# Shaping a nanobody against a C2 domain-containing protein

The target was a C2 domain-containing protein from the IRL clade, and the sequence used may represent just one domain of it. Its binding site spanned strands and neighboring loops, offering a mixture of aromatic, aliphatic and positively charged side chains. The binder was a nanobody of 119 residues.

Target sequence: MTRNGELKISLITARGFHNNDFIKDVNPYVIVKYTWAQTKVSRVSYAPTVYGTDPWWNDIFYFDTTNNCINVLQMKLYENATHKLIGIADIPLDSVFFVDSVPETDYQIFNDHGVYVGDIYVALAFTPHQED

Starting nanobody: QVQLVESGGGLVQAGGTLKLSCAASGSGFTPVYMAWYRQAPGKQRELVASIEADGDTDYADSVKGRFTISKDNAENTLYLRMNSLKPEDTAVYYCKAYVLRGRPAEEYWGQGTQVTVSS

Folding the sequences together gives this model.
Amino acid sequence: MTRNGELKISLITARGFHNNDFIKDVNPYVIVKYTWAQTKVSRVSYAPTVYGTDPWWNDIFYFDTTNNCINVLQMKLYENATHKLIGIADIPLDSVFFVDSVPETDYQIFNDHGVYVGDIYVALAFTPHQED
Amino acid sequence: QVQLVESGGGLVQAGGTLKLSCAASGSGFTPVYMAWYRQAPGKQRELVASIEADGDTDYADSVKGRFTISKDNAENTLYLRMNSLKPEDTAVYYCKAYVLRGRPAEEYWGQGTQVTVSS
Repeated sequence: MTRNGELKISLITARGFHNNDFIKDVNPYVIVKYTWAQTKVSRVSYAPTVYGTDPWWNDIFYFDTTNNCINVLQMKLYENATHKLIGIADIPLDSVFFVDSVPETDYQIFNDHGVYVGDIYVALAFTPHQED
Repeated sequence: QVQLVESGGGLVQAGGTLKLSCAASGSGFTPVYMAWYRQAPGKQRELVASIEADGDTDYADSVKGRFTISKDNAENTLYLRMNSLKPEDTAVYYCKAYVLRGRPAEEYWGQGTQVTVSS
């Protein structure tokens, strides 16, 4: 169930890319979509990763959840150099609406052929709006 | 510095067609997210359509099937083709882009172009 308030999304890191030859040595950025109208864009991941280290962001995004029923956040990862889609991760929001905080958790990334390509690490927090 | 300049607005009869353009200039980089917004008098600015670097598009329910967003990467130009225009489409239309220049991504807006649909 969704609740009215502020949703805080912490985009931390992604892992598993270095085990995939076609996505090695990338500096990905992420388009974060909450509703069709609420879209944010991360920084390019910190890079270069020396000797195959994983990309990381430590970016924070805020979304207003008022008057919508969206319970899945979409993260689309892109190669910075080519702007090709690396993959998509769907982040379920039901837990954070129930318990107000979900610690750093890994979510699977799938490419446009449905192939698993890695994991994205995200923490969630929710602050309810105080209604009169 | 990126500049966004909208054009193609004007007065049109209901049922008519317009094509808006948003030309991006001043930099050699490709915007990674572009969108059209509109603001009618007395209303809040609302998202109309968006397009991502991979060509994925999305539309407000009120314009689906009537409006088409597209971009020309070679000319750094965003388009909005508006068919079957209605008086409620009357608004100032704004172009928006996210551009990856540093940390964080930079958001740019155009100055707007007026669209007026007469009944």

Residues were numbered sequentially along each chain, without an antibody numbering scheme. All structures and binding effects described here were computed, and none is an experimental finding. Each candidate was built on the best design so far, called the reference, and its swaps were carried forward only if it became the new reference.

## The CDR loops around the target's Tyr29

The first candidate combined L100I and R103E in CDR3. The binder's Leu100 lay against the target's Tyr29 and Val44, while its Arg103 rested on the target's Tyr46 and Arg43, close to a like charge. Predicted binding stayed about where it was, and the starting design remained the reference. Ile100 added a contact with the target's Val41, but Glu103 only grazed Arg43. Any relief from charge repulsion may have been offset by lost packing.

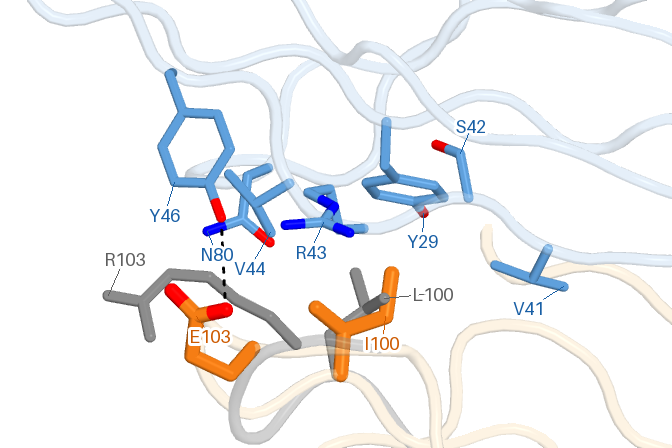
L100I and R103E near the target's Tyr29, Val41, Arg43, Val44 and Tyr46, with old side chains in gray, new ones in orange and target residues in blue. Each close-up shows one of several predicted models, with close polar atoms joined by dashes; the text goes by what most predictions agree on, which may be fewer bonds.

The next candidate paired Y33L in CDR1 with A53S in CDR2. The binder's Tyr33 had contacted the target's Thr39, and its Ala53 the target's His83. The expected effect on affinity was detrimental. The complex could not be modelled with confidence, so there were no reliable contacts to show which swap was responsible.

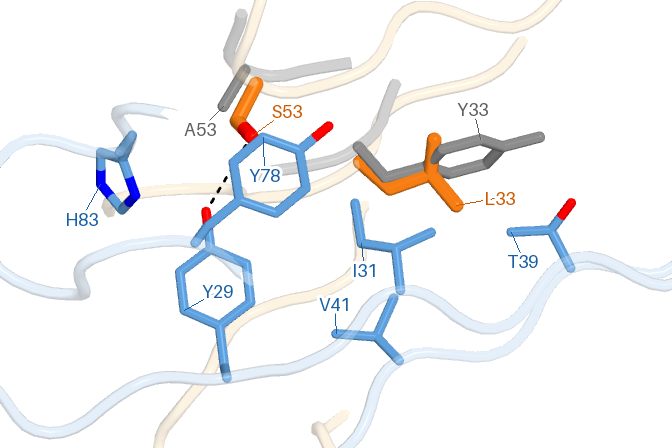
A53S and Y33L with the target's Tyr29, Ile31, Thr39, Tyr78 and His83.

V32L and A105W enlarged two small binder residues: Val32 in CDR1, which met the target's Tyr29, and Ala105 in CDR3, which met its Val41. With these swaps, the binder was predicted to hold the target less firmly. Its placement was again uncertain. Crowding was a possible cause, though no contacts could confirm it.

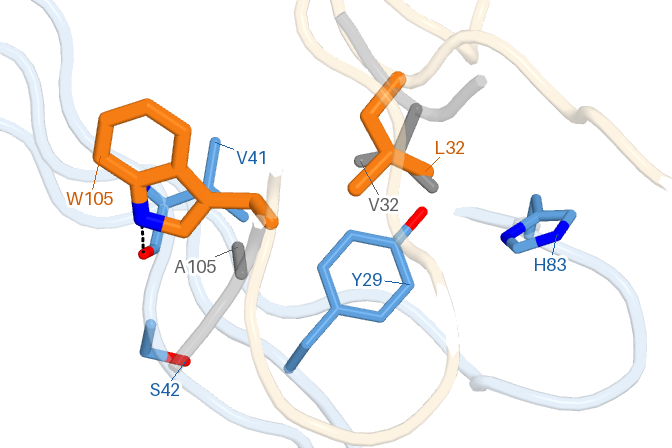
V32L and A105W beside the target's Tyr29, Val41, Ser42 and His83.

V32M offered another replacement for the valine facing the target's Tyr29. It came with Y59F in CDR2, where the tyrosine only brushed the target's Trp36. Computed binding went down sharply, and no dependable binding arrangement emerged. Both longer residues at binder position 32 had now appeared in poorer candidates, hinting at limited room, but neither had been tested alone.

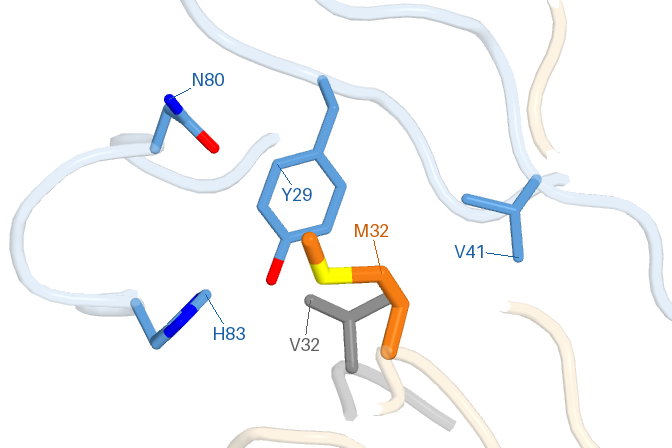
V32M near the target's Tyr29, Val41, Asn80 and His83.

## CDR2 and the strands of the site

A53P was combined with L100I. In the reference, the binder's Ala53 touched the target's His83, and its Leu100 touched Tyr29 and Val44. The predicted effect on affinity was strongly beneficial, and this candidate became the reference.

Pro53 settled against the target's Ile31 and Tyr78, and Ile100 again reached Val41. Elsewhere, the binder's Asp58 gained a salt bridge to the target's Lys33, while its Glu52 lost contact with Ile31. Proline restricts the backbone and presents a nonpolar ring, so it may have both steadied CDR2 and suited this hydrophobic surface. The gain nevertheless belonged to the pair, since neither swap was isolated.

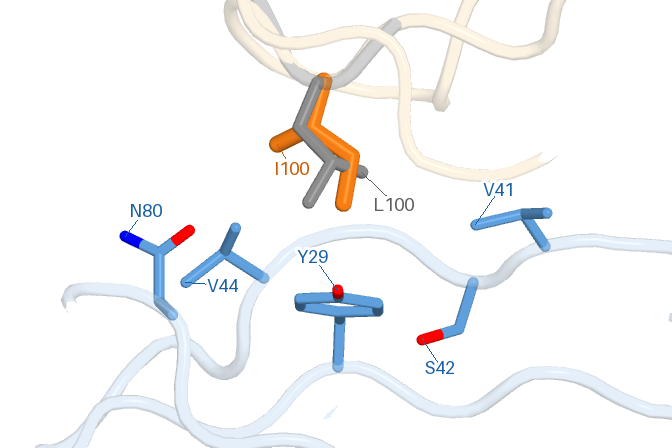
L100I among the target's Tyr29, Val41, Ser42, Val44 and Asn80.

P53G and D54N changed adjacent CDR2 residues. The binder's Pro53 lay on the target's Ile31 and Tyr78. Its Asp54 formed a salt bridge with the target's Lys76 and both hydrogen-bonded to and leaned on Tyr78. With these swaps, the modelled binder held the target less firmly. Gly53 merely skimmed His83, and Asn54 touched Tyr78 and His83 without the salt bridge or hydrogen bond. Those losses, perhaps with a looser loop, apparently outweighed new contacts elsewhere, including a hydrogen bond from the binder's framework Tyr37 to the backbone of the target's Ala37.

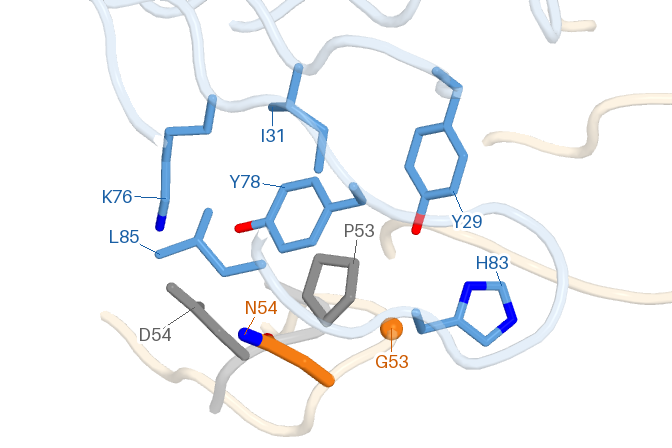
D54N and P53G with the target's Ile31, Lys76, Tyr78 and His83.

The following candidate carried D54L and Y59D, replacing the aspartate bound to the target's Lys76 and Tyr78 and the tyrosine at the edge of its Trp36. Predicted binding went down. Leu54 lay against the target's Leu85 instead, and Asp59 found no lasting partner. A nonpolar contact was probably a poor exchange for the aspartate's polar bonds, although Y59D may also have contributed.

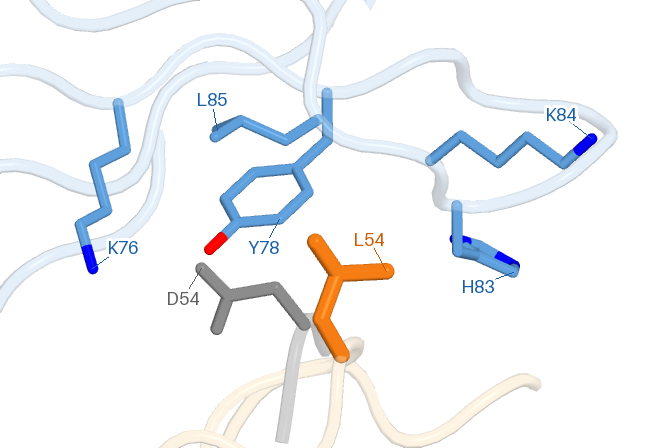
D54L beside the target's Lys76, Tyr78, His83 and Leu85.

## The Thr39 to Ser42 stretch and the Lys76 patch of the target

Y98I was tested alone. The binder's Tyr98, in CDR3, lay across the target's Lys40 and Val41 and hydrogen-bonded to the backbone of Thr39. No real effect on affinity was expected, and the reference kept its tyrosine. Ile98 retained only the Val41 contact, suggesting that the ring's additional interactions contributed little in this setting.

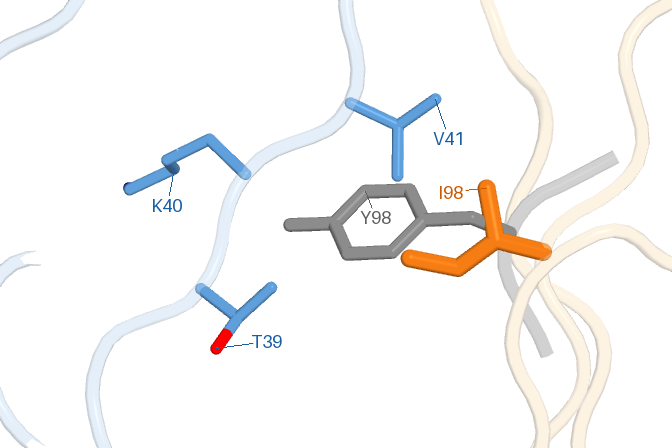
Y98I against the target's Thr39, Lys40 and Val41.

E52L in CDR2 was paired with A105S in CDR3. The binder's Glu52 formed salt bridges with the target's Lys33 and Lys76 and a hydrogen bond with Tyr78, while its Ala105 rested on Val41. With both swaps, the binder was predicted to hold the target more firmly, and the candidate became the reference.

Leu52 nestled against the target's Ile31 and Lys76, and Ser105 hydrogen-bonded to the backbone of Val41 and Ser42. Lysine has a long hydrocarbon stem that leucine can cover, and the binder's Asp54 still paired with the charge of Lys76. The glutamate may therefore have been dispensable. Either the new packing or the serine's bonds could have supplied the gain.

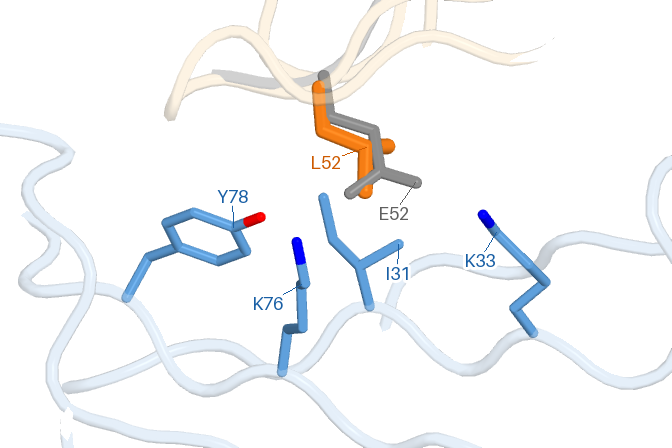
E52L with the target's Ile31, Lys33, Lys76 and Tyr78.

D54S was then combined with Y98I. The binder's Asp54 still engaged the target's Lys76 and Tyr78, while its Tyr98 now lay mainly on Val41. Computed binding fell steeply. Ser54 made only glancing contact with Tyr78, His83 and Leu85, and Ile98 touched Thr39 and Val41. The binder's Arg103 also lost hydrogen bonds that it made to the target's Val44 backbone in the reference. Because Y98I alone had been neutral, D54S was the likelier cause, though that test had used an earlier reference.

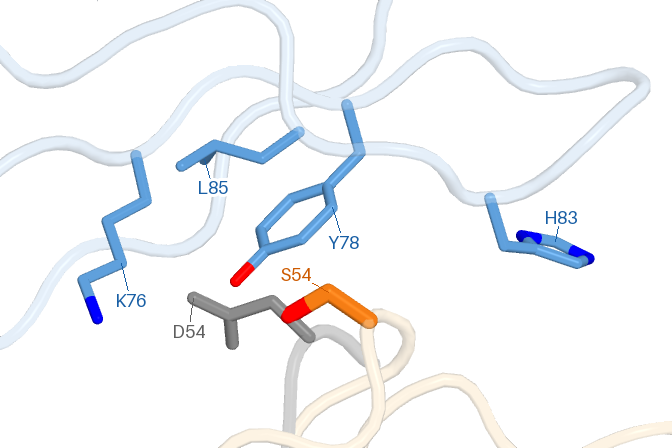
D54S near the target's Lys76, Tyr78, His83 and Leu85.

## The target's Ser42 to Tyr46 loop and His83

D54G and I100V shortened two binder side chains, the aspartate at the target's Lys76 and Tyr78 and the isoleucine at its Tyr29 and Val44. The expected effect on affinity was severely detrimental. Gly54 had no steady contact, whereas Val100 kept the isoleucine's partners. The binder's Arg103 and Ser105 lost hydrogen bonds to the backbone of the target's Val44 and Ser42, respectively. Removal of the aspartate was again a plausible cause, but the smaller valine may also have unsettled CDR3.

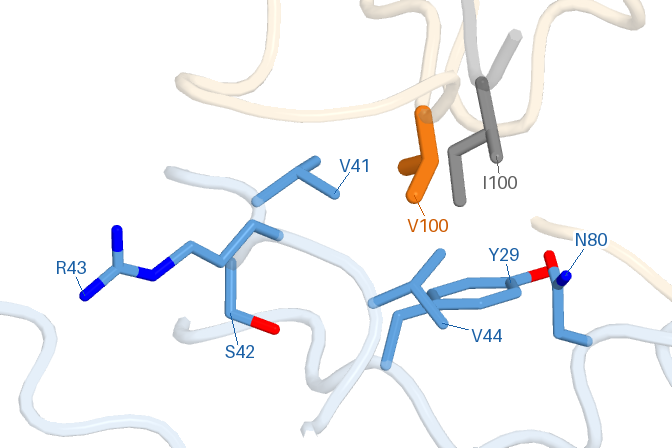
I100V among the target's Tyr29, Val41, Ser42, Arg43 and Val44.

P53A restored the binder's original alanine in place of the proline on the target's Ile31 and Tyr78. It was accompanied by Y98V, at the tyrosine facing Val41. With this pair, the modelled binder held the target far less firmly. Val98 still met Val41, but Ala53 returned to His83, and the binder's Asp54 lost its salt bridge to Lys76. CDR3 also lost some bonds to the target's backbone. This was consistent with proline positioning the neighboring aspartate, although Y98V could have shared the blame.

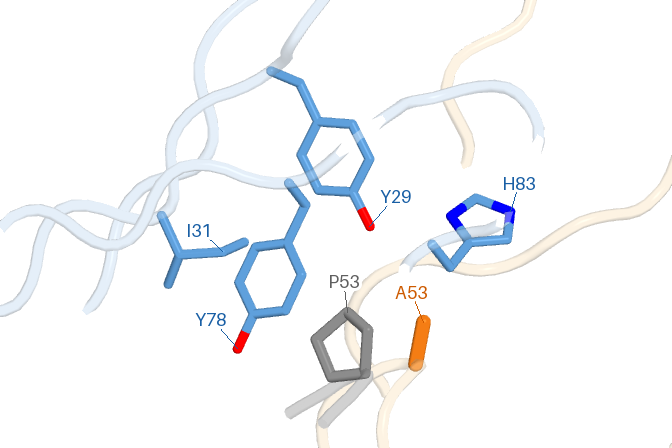
P53A beside the target's Tyr29, Ile31, Tyr78 and His83.

T30S removed a methyl group from a CDR1 threonine that touched the target's His83. Predicted binding stayed put, and the swap was not kept. Ser30 preserved the contact and added a hydrogen bond to His83, while the binder's Ser105 lost its bond to the Ser42 backbone. These small changes may have balanced.

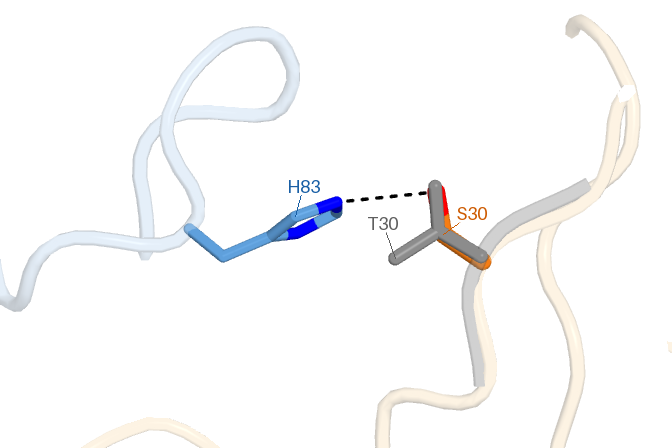
T30S next to the target's His83.

I100K and R103I exchanged polar and nonpolar character within CDR3. The binder's Ile100 lay on the target's Tyr29 and Val44. Its Arg103 rested along Arg43, Val44 and Tyr46, hydrogen-bonding to Tyr46 and the Val44 backbone. The computed effect on affinity was strongly detrimental.

Lys100 kept the old contacts, reached His83 and hydrogen-bonded to Asn80. Ile103 still touched Arg43 and Tyr46 but made none of the arginine's hydrogen bonds. Losing those bonds, or placing a charge on a nonpolar patch, could have explained the decline. R103E had been tolerated earlier, but the starting design had lacked these bonds.

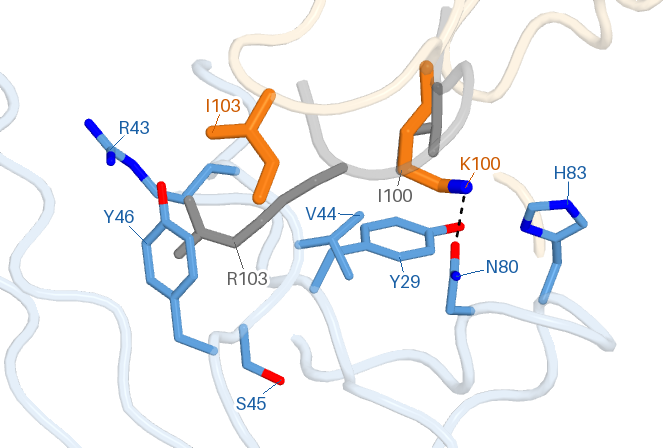
R103I and I100K with the target's Tyr29, Arg43, Val44, Tyr46, Asn80 and His83.

## CDR2 beside the target's Trp36

D58Y was made alone, at a CDR2 aspartate that formed a salt bridge with the target's Lys33 and touched its Trp36. With this swap, the binder was predicted to hold the target more firmly, and the candidate became the reference.

Tyr58 gave up the salt bridge and lay against Trp36, where its broad ring probably covered the indole better than a carboxylate could. More distantly, the binder's Arg103 gained a hydrogen bond to the target's Ser45 backbone and no longer sat close to the charge of Arg43. The binder's Ala60 left Trp36, and its Ser105 lost the bond to Ser42. The swap was isolated, but its benefit need not have been entirely local.

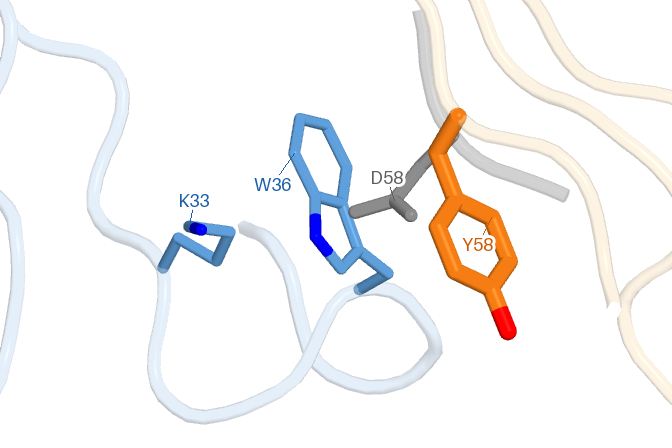
D58Y with the target's Lys33 and Trp36.

D56S replaced another CDR2 aspartate, one that formed a salt bridge with the target's Lys76. Predicted binding was essentially unchanged, and the reference was retained. Ser56 scarcely reached Lys76, so the lost bridge seemed to have been of little value, perhaps because the binder's Asp54 paired with the same lysine.

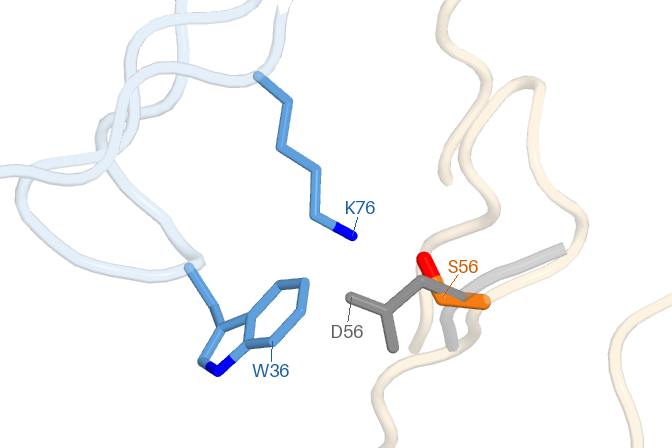
D56S near the target's Trp36 and Lys76.

## What the predictions favored at this site

The best design overall carried E52L, A53P, D58Y, L100I and A105S. It was predicted to bind far better than the starting nanobody, and its interface was modelled with confidence.

Final nanobody: QVQLVESGGGLVQAGGTLKLSCAASGSGFTPVYMAWYRQAPGKQRELVASILPDGDTYYADSVKGRFTISKDNAENTLYLRMNSLKPEDTAVYYCKAYVIRGRPSEEYWGQGTQVTVSS

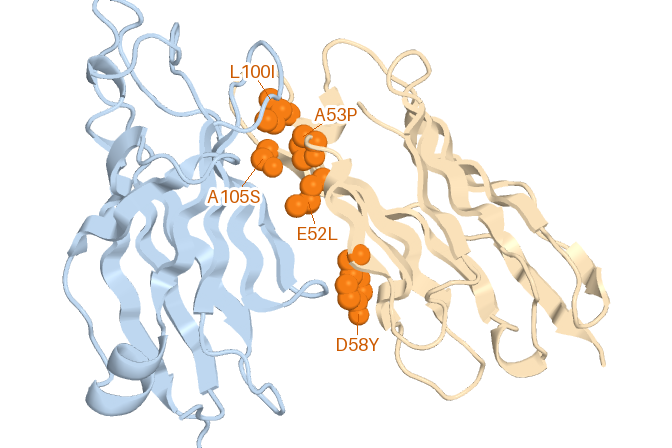
The whole final complex, with the target in pale blue, the binder in pale orange and side chains that differ from the start as orange spheres.

In CDR2, the predictions favored nonpolar packing around a well-placed negative charge. The binder's Leu52 and Pro53 covered the target's Ile31 and Tyr78, its Asp54 engaged Lys76 and Tyr78, and its aromatic Tyr58 met Trp36. Every candidate lacking Asp54 fared worse, although each carried a second swap. The salt bridges from binder positions 52, 56 and 58 appeared expendable.

In CDR3, the favored design placed a branched hydrophobic residue at position 100 against the target's Tyr29 and Val44, with Arg103 and a small hydroxyl side chain at 105 bonding to the target's backbone. Binder position 98 tolerated isoleucine when tested alone, and positions 30 and 56 tolerated serine.

On the evidence of paired swaps, the predictions argued against enlarging the binder's Val32, replacing its Tyr33 with leucine, putting tryptophan at 105, or combining lysine at 100 with isoleucine at 103. They argued most consistently against giving up Pro53 or Asp54.